The target is the YhcG N-terminal domain-containing protein from bacteria.

Target sequence: MNNILSQQPYDTLIATIASTYDQGRLRAVQAVNVQLLETYWQIGQHIVEFEQGGSSKADYGKSLIKQLSTDLTLRFGKGFSRSNLIRIRQFYLLYPKGATLSHFFSWSHVVELLKIDDPLERGFYEQQCTRDRWTVRELRRQKDSALFLRLAASTDKEGILRLLELTLQEAEE

Starting minibinder sequence: MTLEELKKEAKKMIAEFAQFVKESDEFDSEKAFAALKNFYNFIQEAKNSDNPEVLKLALKLEDALLGFFPEEILR

Co-folded model of the target and the binder:
């Protein structure tokens, strides 16, 4: 009846199994990301509330993050560098409870977004990243390209070119 | 790596950037950015050279680039 379809029931089985397996892996990764982001948000909340609950407003100040990094790394291992704890605290401060983040965002996506100081720009990249399903690498590439354009559109593209040309001319002497 | 190889790559990047300066459209900006990143990576390789003339030029070119662009976008 058709020879090209002699393997079609088996090929359909393979495709169905592959789809099921891929969807299961995707859901597991998303569940881990959701839990990790919720955990980091709560840790950030704990840090900020501790800072605010002392008898003076800044009892621990700059040294709290350093002390936490040391103690939490000793207790739990990787994941509690000073820079990561700064980002964890920042995450709580900038993303109120109930803020909607895409289910596929990893902590690495959030860290890249937190590096953007302007909240309108940060929101733009968050929306674009969600819409287009950017990996962390693509999110970083888009941010860096936009920064390059701003720096290149500053007043001195010709100055950059002249400096590079002079540097090379001096080497040729 | 030889000094002439470093000079050749520098001239290539300068030519791409000069085109961007002259034309200023968005395609040329992405091409210029790629050229800067490629050359920055080539400089990092050149900094490992045993040839002191290569190292000296590589450091001067790196200093010039970092005067205008933060390292994190060039990597």
């Amino acid at each position: 009846m058709n020879n090209i379809l002699s393997q079609q029931p088996y090929d359909t089985l393979i495709a169905t199994i592959a789809s099921t397996y891929d969807q299961g892996r995707l859901r597991a990764v998303q569940a881990v990301n959701v839990q990790l982001l919720e955990t980091y948000w709560q840790i950030g909340q704990h840090i900020v509330e501790f800072e605010q609950g002392g008898s003076s407003k800044a009892d621990y100040g700059k040294s709290l993050i350093k002390q936490l990094s040391t103690d939490l790394t000793l207790r739990f291992g990787k994941g509690f560098s000073r820079s990561n704890l700064i980002r964890i605290r920042q995450f709580y401060l900038l993303y109120p409870k109930g803020a909607t983040l895409s289910h596929f965002f990893s902590w690495s996506h959030v860290v890249e977004l937190l590096k953007i100081d302007d909240p309108l720009e940060r929101g733009f990249y968050e929306q674009q990243c969600t819409r287009d399903r950017w990996t962390v690498r693509e999110l970083r590439r888009q941010k860096d390209s936009a920064l390059f354009l701003r720096l290149a559109a500053s007043t001195d593209k010709e100055g950059i070119l002249r400096l590079l040309e002079l540097t090379l001319q001096e080497a040729e002497e | 790596m030889t000094l002439e190889e470093l000079k050749k790559e520098a001239k290539k990047m300068i030519a791409e950037f000069a085109q961007f300066v002259k034309e200023s459209d968005e395609f040329d900006s992405e091409k210029a950015f790629a050229a800067l990143k490629n050359f920055y990576n080539f400089i990092q390789e050149a900094k490992n050279s045993d040839n002191p003339e290569v190292l000296k030029l590589a450091l001067k070119l790196e200093d010039a680039l970092l005067g205008f662009f933060p390292e994190e976008i060039l990597r």

All the structures and binding effects that follow were predicted by computation, and none was measured in the laboratory.

The first mutant was A10Y/F17M, and its predicted affinity decreased relative to the starting design. Both positions lay on the binder's first helix, where A10 had touched target L168 and F17 had rested against target F148, I160 and L161. The mutant could not be placed reliably. Crowding by tyrosine or loss of the phenyl ring could have been responsible.

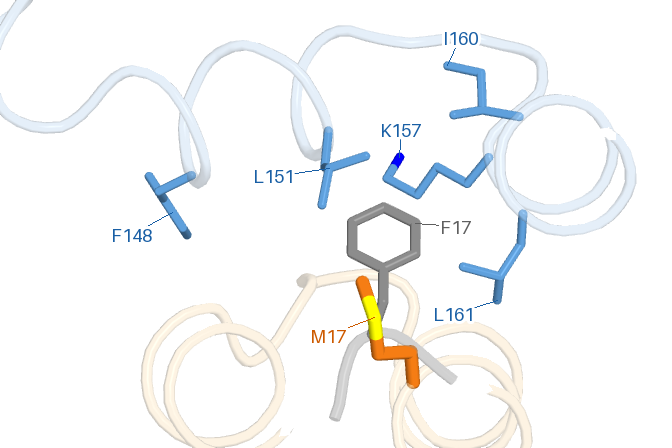
F17M beside target F148, I160 and L161, with the old side chain gray, the new one orange and target residues blue. Throughout, dashed lines are the polar contacts of just the one model drawn; the description keeps to bonds found in a majority of the models.

Judged against the parent, meaning the best design so far, K7S/A18L had a looser predicted hold on the target. On helix 1, K7 had reached target A171 and E172, and A18 had met target L161. No dependable pose emerged, but serine may have been too short for the first role, or leucine too bulky for the second.

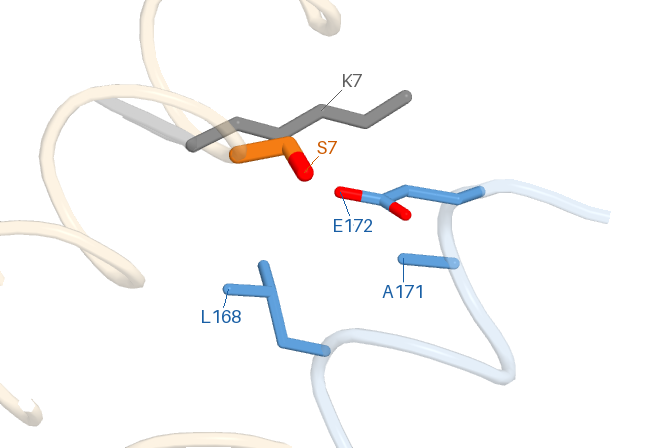
K7S overlaid on the parent's pose, near target L168, A171 and E172.

Per the model, L57Y/F68Q probably lowered affinity. On helix 3, L57 had contacted target L168 and A171, and F68 had covered target I160 and L163. Both replacements brought polar groups to a greasy surface, a plausible cost, though the mutant's position was too uncertain to tell.

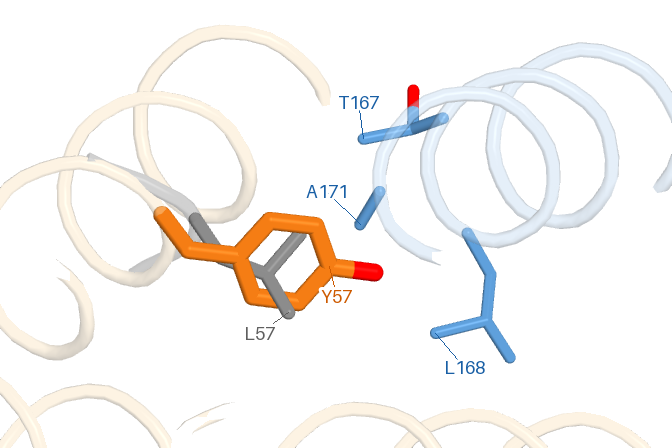
L57Y overlaid on the parent's pose, near target T167, L168 and A171.

What Q44L/P70V did to predicted binding was strengthen it greatly. On helix 2, Q44 had lacked a steady partner, while L44 grazed target P96 and P119. On helix 3, P70 had touched target L151, while V70 met target R131. The whole binder shifted: F33 gained target L120 and A152, K37 gained target D118, and helix 1 gave up some contacts. Removing proline restores a backbone NH and may have let helix 3 settle differently, but the two effects could not be separated. This mutant became the parent.

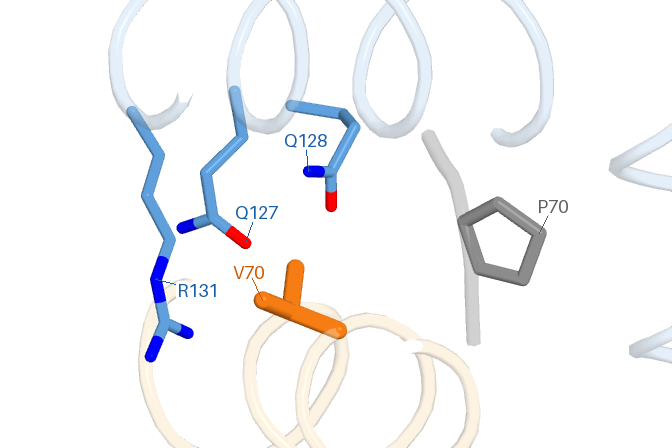
P70V with the old binder overlaid on the new pose, near target Q127, Q128 and R131.

Next came L44V/L66Q, which sharply weakened predicted affinity. L44 had made only light contact, whereas L66, on helix 3, had nestled against target G123, F124 and Q127. A glycine leaves room on a helix surface for a neighbor's hydrophobic side chain, so polar glutamine at 66 seemed the likelier culprit. The model found no convincing arrangement to confirm that.

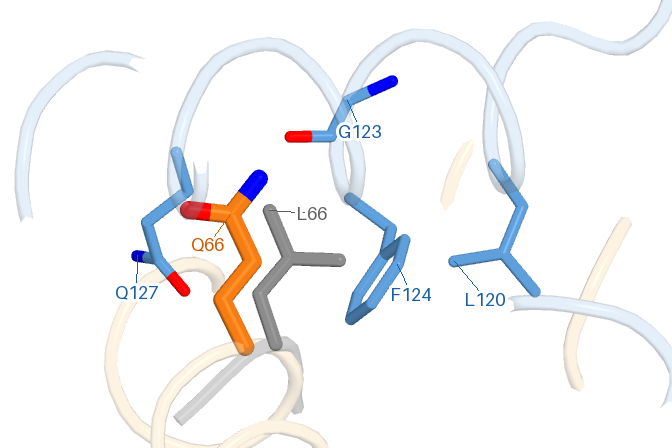
L66Q overlaid on the parent's pose, near target G123, F124 and Q127.

Predicted affinity following K60N/E71H was roughly maintained, and the parent stayed. On helix 3, residue 60 only brushed target T167, whether lysine or asparagine. E71 had formed a salt bridge with target R131, and histidine found no lasting partner, which suggested that this charge pair contributed little.

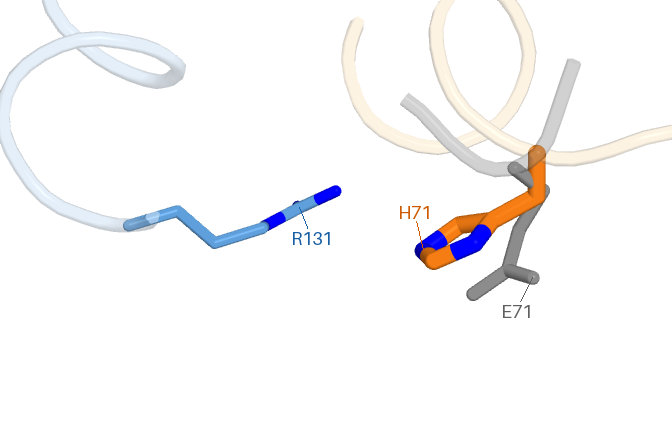
E71H beside target R131.

The modelled grip of F17L/L74R was neither firmer nor looser than the parent's, so it was set aside. Leucine at 17 kept target L161 but lost I160, while binder I14 picked up target E165. Position 74, near the end of helix 3, made no regular contact before or after. A smaller hydrophobe at 17 apparently sufficed here.

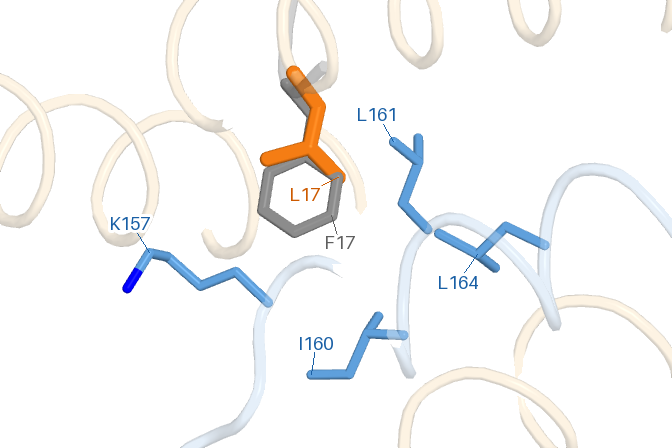
F17L among target K157, I160, L161 and L164.

According to the model, K60Y/L66Q probably cut affinity severely. K60 had merely skimmed target T167, but the leucine against target G123, F124 and Q127 was again removed, and again no reliable pose resulted. Two large losses sharing L66Q pointed toward that leucine, although it was never replaced alone.

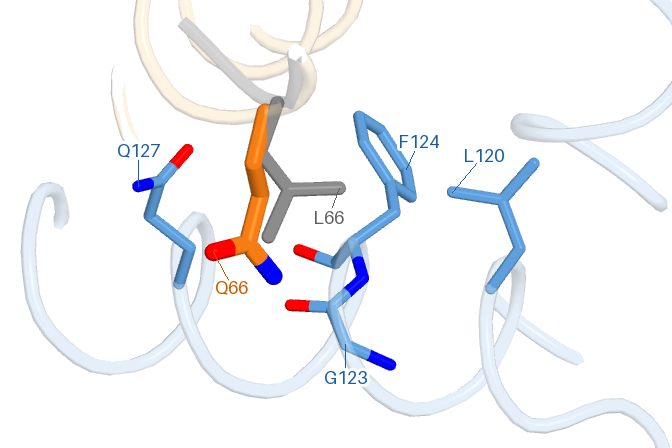
L66Q overlaid on the parent's pose, beside target L120, G123, F124 and Q127.

The predicted effect of Y40W/F68Y was to weaken binding greatly. Y40, on helix 2, had lain across target P119, L120 and G123, and F68 now sat against target T155, D156, G159 and I160. Both replacements stayed aromatic, yet the mutant could not be docked with any certainty. Perhaps these sites had no room for a larger ring system or an added hydroxyl.

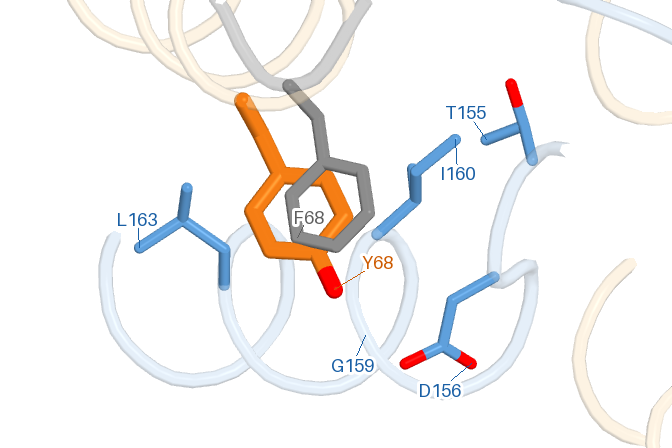
F68Y overlaid on the parent's pose, near target T155, D156, G159 and I160.

With L61N/L74Y, predicted affinity fell. On helix 3, L61 had pressed against target T167, whereas asparagine only skimmed T167, E170 and A171. Y74 did gain target R131, but binder F33 lost target L120, and binder R75 came close to the like charge of target R162. The new contacts evidently did not make up for these changes.

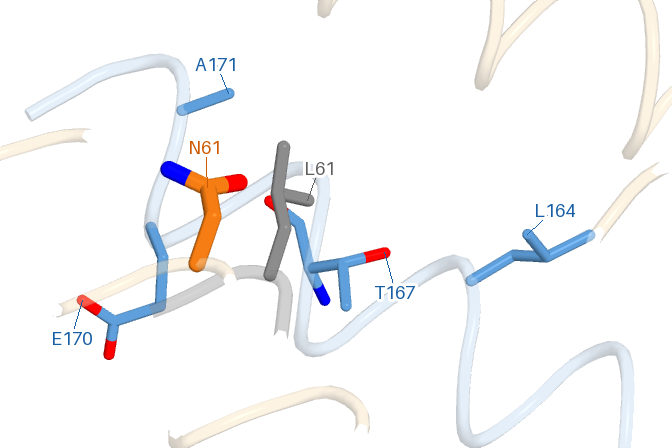
L61N near target L164, T167, E170 and A171.

After K60S/F69W, computed affinity was about level with that of the parent, which was retained. Serine at 60 was as marginal to target T167 as lysine had been. At 69, on helix 3, tryptophan kept target F124, F148, T155 and I160 and exchanged A152 for L120. This hydrophobic pocket seemed to accept the larger ring without rewarding it.

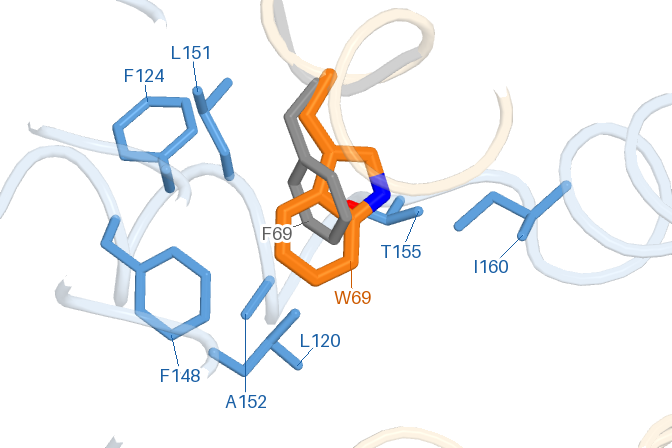
F69W among target L120, F124, F148, T155 and I160.

Against the parent, I14V/F69L had a firmer predicted hold. On helix 1, V14 kept isoleucine's partners, target L164 and L168. L69 kept target F124 and traded phenylalanine's other contacts for L151 and L163. Hydrogen bonds involving backbone appeared between binder S24 and target K157, and between binder D63 and target Q127, while binder K11 lost target L168 and F68 lost target G159. Smaller side chains may have let the helices seat better. Both replacements were carried forward.

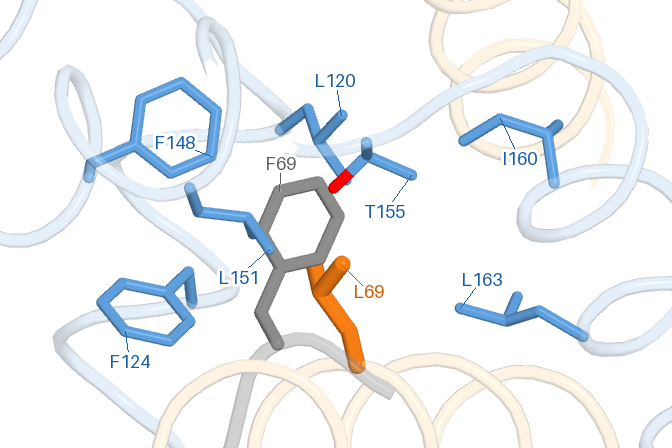
F69L among target F124, F148, L151, I160 and L163.

By the model's estimate, L36V/L57F probably did not alter affinity much, and it was not adopted. On helix 2, V36 kept target L120 and I160 and added L163. F57 lay against target A171 and E172, where leucine had only grazed A171. However, the D63 hydrogen bond and binder L65's contact with target T167 disappeared, so gains and losses may have cancelled.

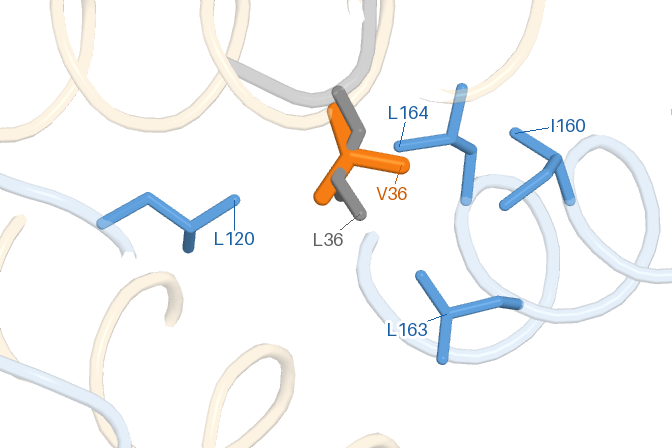
L36V among target L120, I160, L163 and L164.

What F17L/L36N did to modelled binding was weaken it drastically, leaving no trustworthy pose. F17 had spanned target K157, I160, L161 and L164, and L36 had met target L120 and I160. Since F17L had been tolerated in an earlier parent, and valine at 36 in this one, suspicion fell on placing polar asparagine against hydrophobic partners.

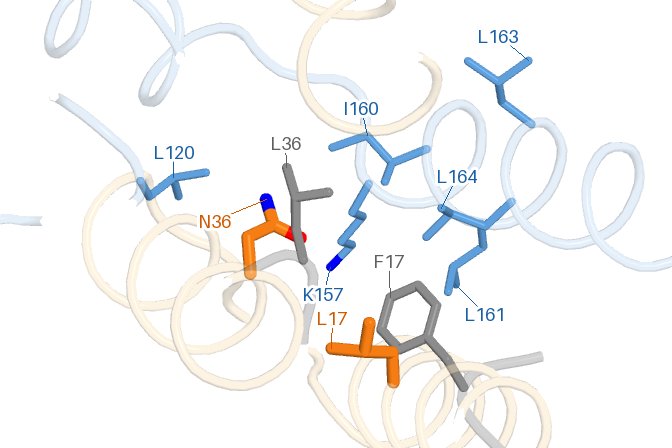
F17L and L36N near target L120, K157, I160, L161, L163 and L164.

The mutant F33L/D63T left predicted affinity essentially as it was, and the parent stood. On helix 2, F33 had touched target L120, F148, A152 and I160, of which leucine kept only A152. On helix 3, T63 just brushed target Q127, without the hydrogen bond. The contacts did not explain why these losses cost so little.

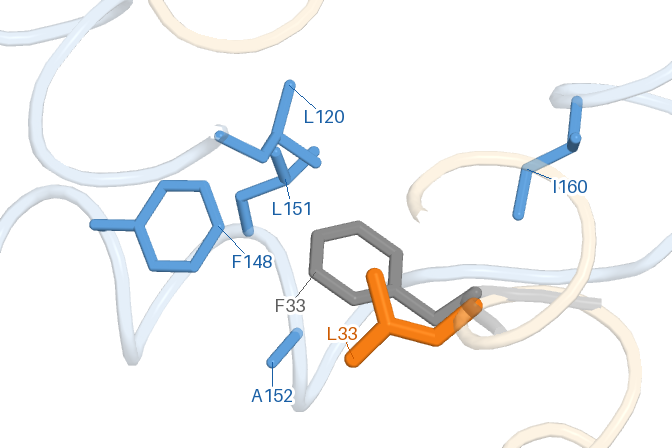
F33L near target L120, F148, A152 and I160.

Following L65I/I73A, predicted affinity increased over the parent's. On helix 3, residue 65 moved from target L163 and T167 to L164, and A73 kept target F124 while releasing L147 and L151. Binder K7 gained a hydrogen bond to the backbone of target A171, and A10 met target L168, although the S24 hydrogen bond was lost. The pair may have eased the binder into a better overall fit, and both replacements were kept.

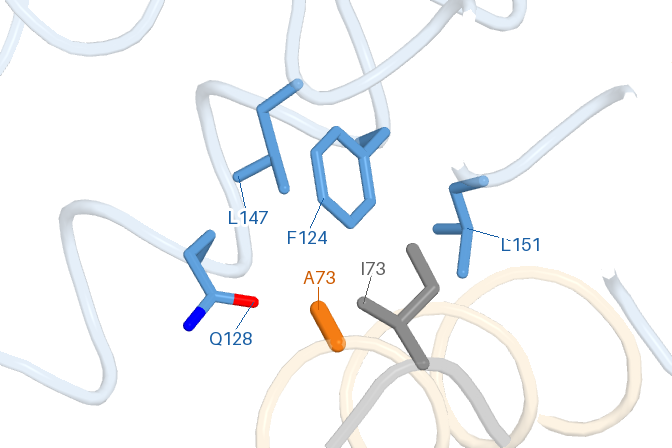
I73A near target F124, Q128, L147 and L151.

That mutant was the best design overall. It carried I14V/Q44L/L65I/F69L/P70V/I73A, with a confidently modelled interface and far better predicted binding than the start.

Final sequence: MTLEELKKEAKKMVAEFAQFVKESDEFDSEKAFAALKNFYNFILEAKNSDNPEVLKLALKLEDAILGFLVEEALR

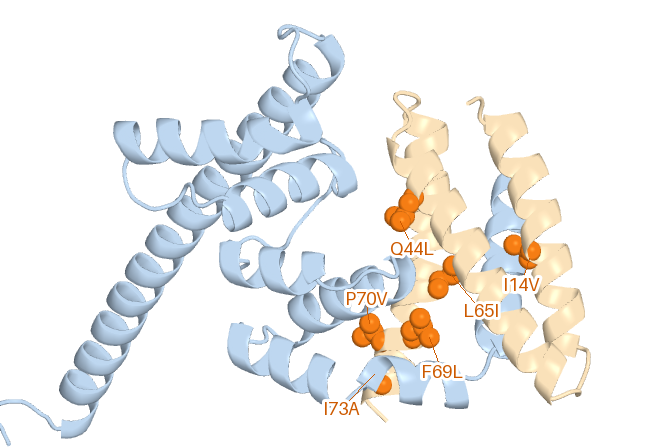
The final complex, with the target pale blue, the binder pale orange and the side chains that differ from the start as orange spheres.

So what did this target want? The predictions favored a broad hydrophobic face built from three helices, though paired replacements made every single-position lesson an inference. On helix 1, binder A10, V14, F17 and A18 followed target L161, L164 and L168. On helix 2, a hydrophobe at 36 met target L120 and I160, with Y40 and L44 at target P119. On helix 3, L61 and I65 lay along target L164, T167 and L168, L66 against G123, F68 against G159 and I160, and L69, V70 and A73 around F124.

The favored side chains were modest ones: valine at 14, leucine at 69, valine in place of proline at 70 and alanine at 73. Position 60, the ring at 33 and the salt bridge from 71 seemed to matter less. The predictions argued against polar replacements at 36, 61, 66 and 68 and, more tentatively, against extra bulk at 10, 18 and 40.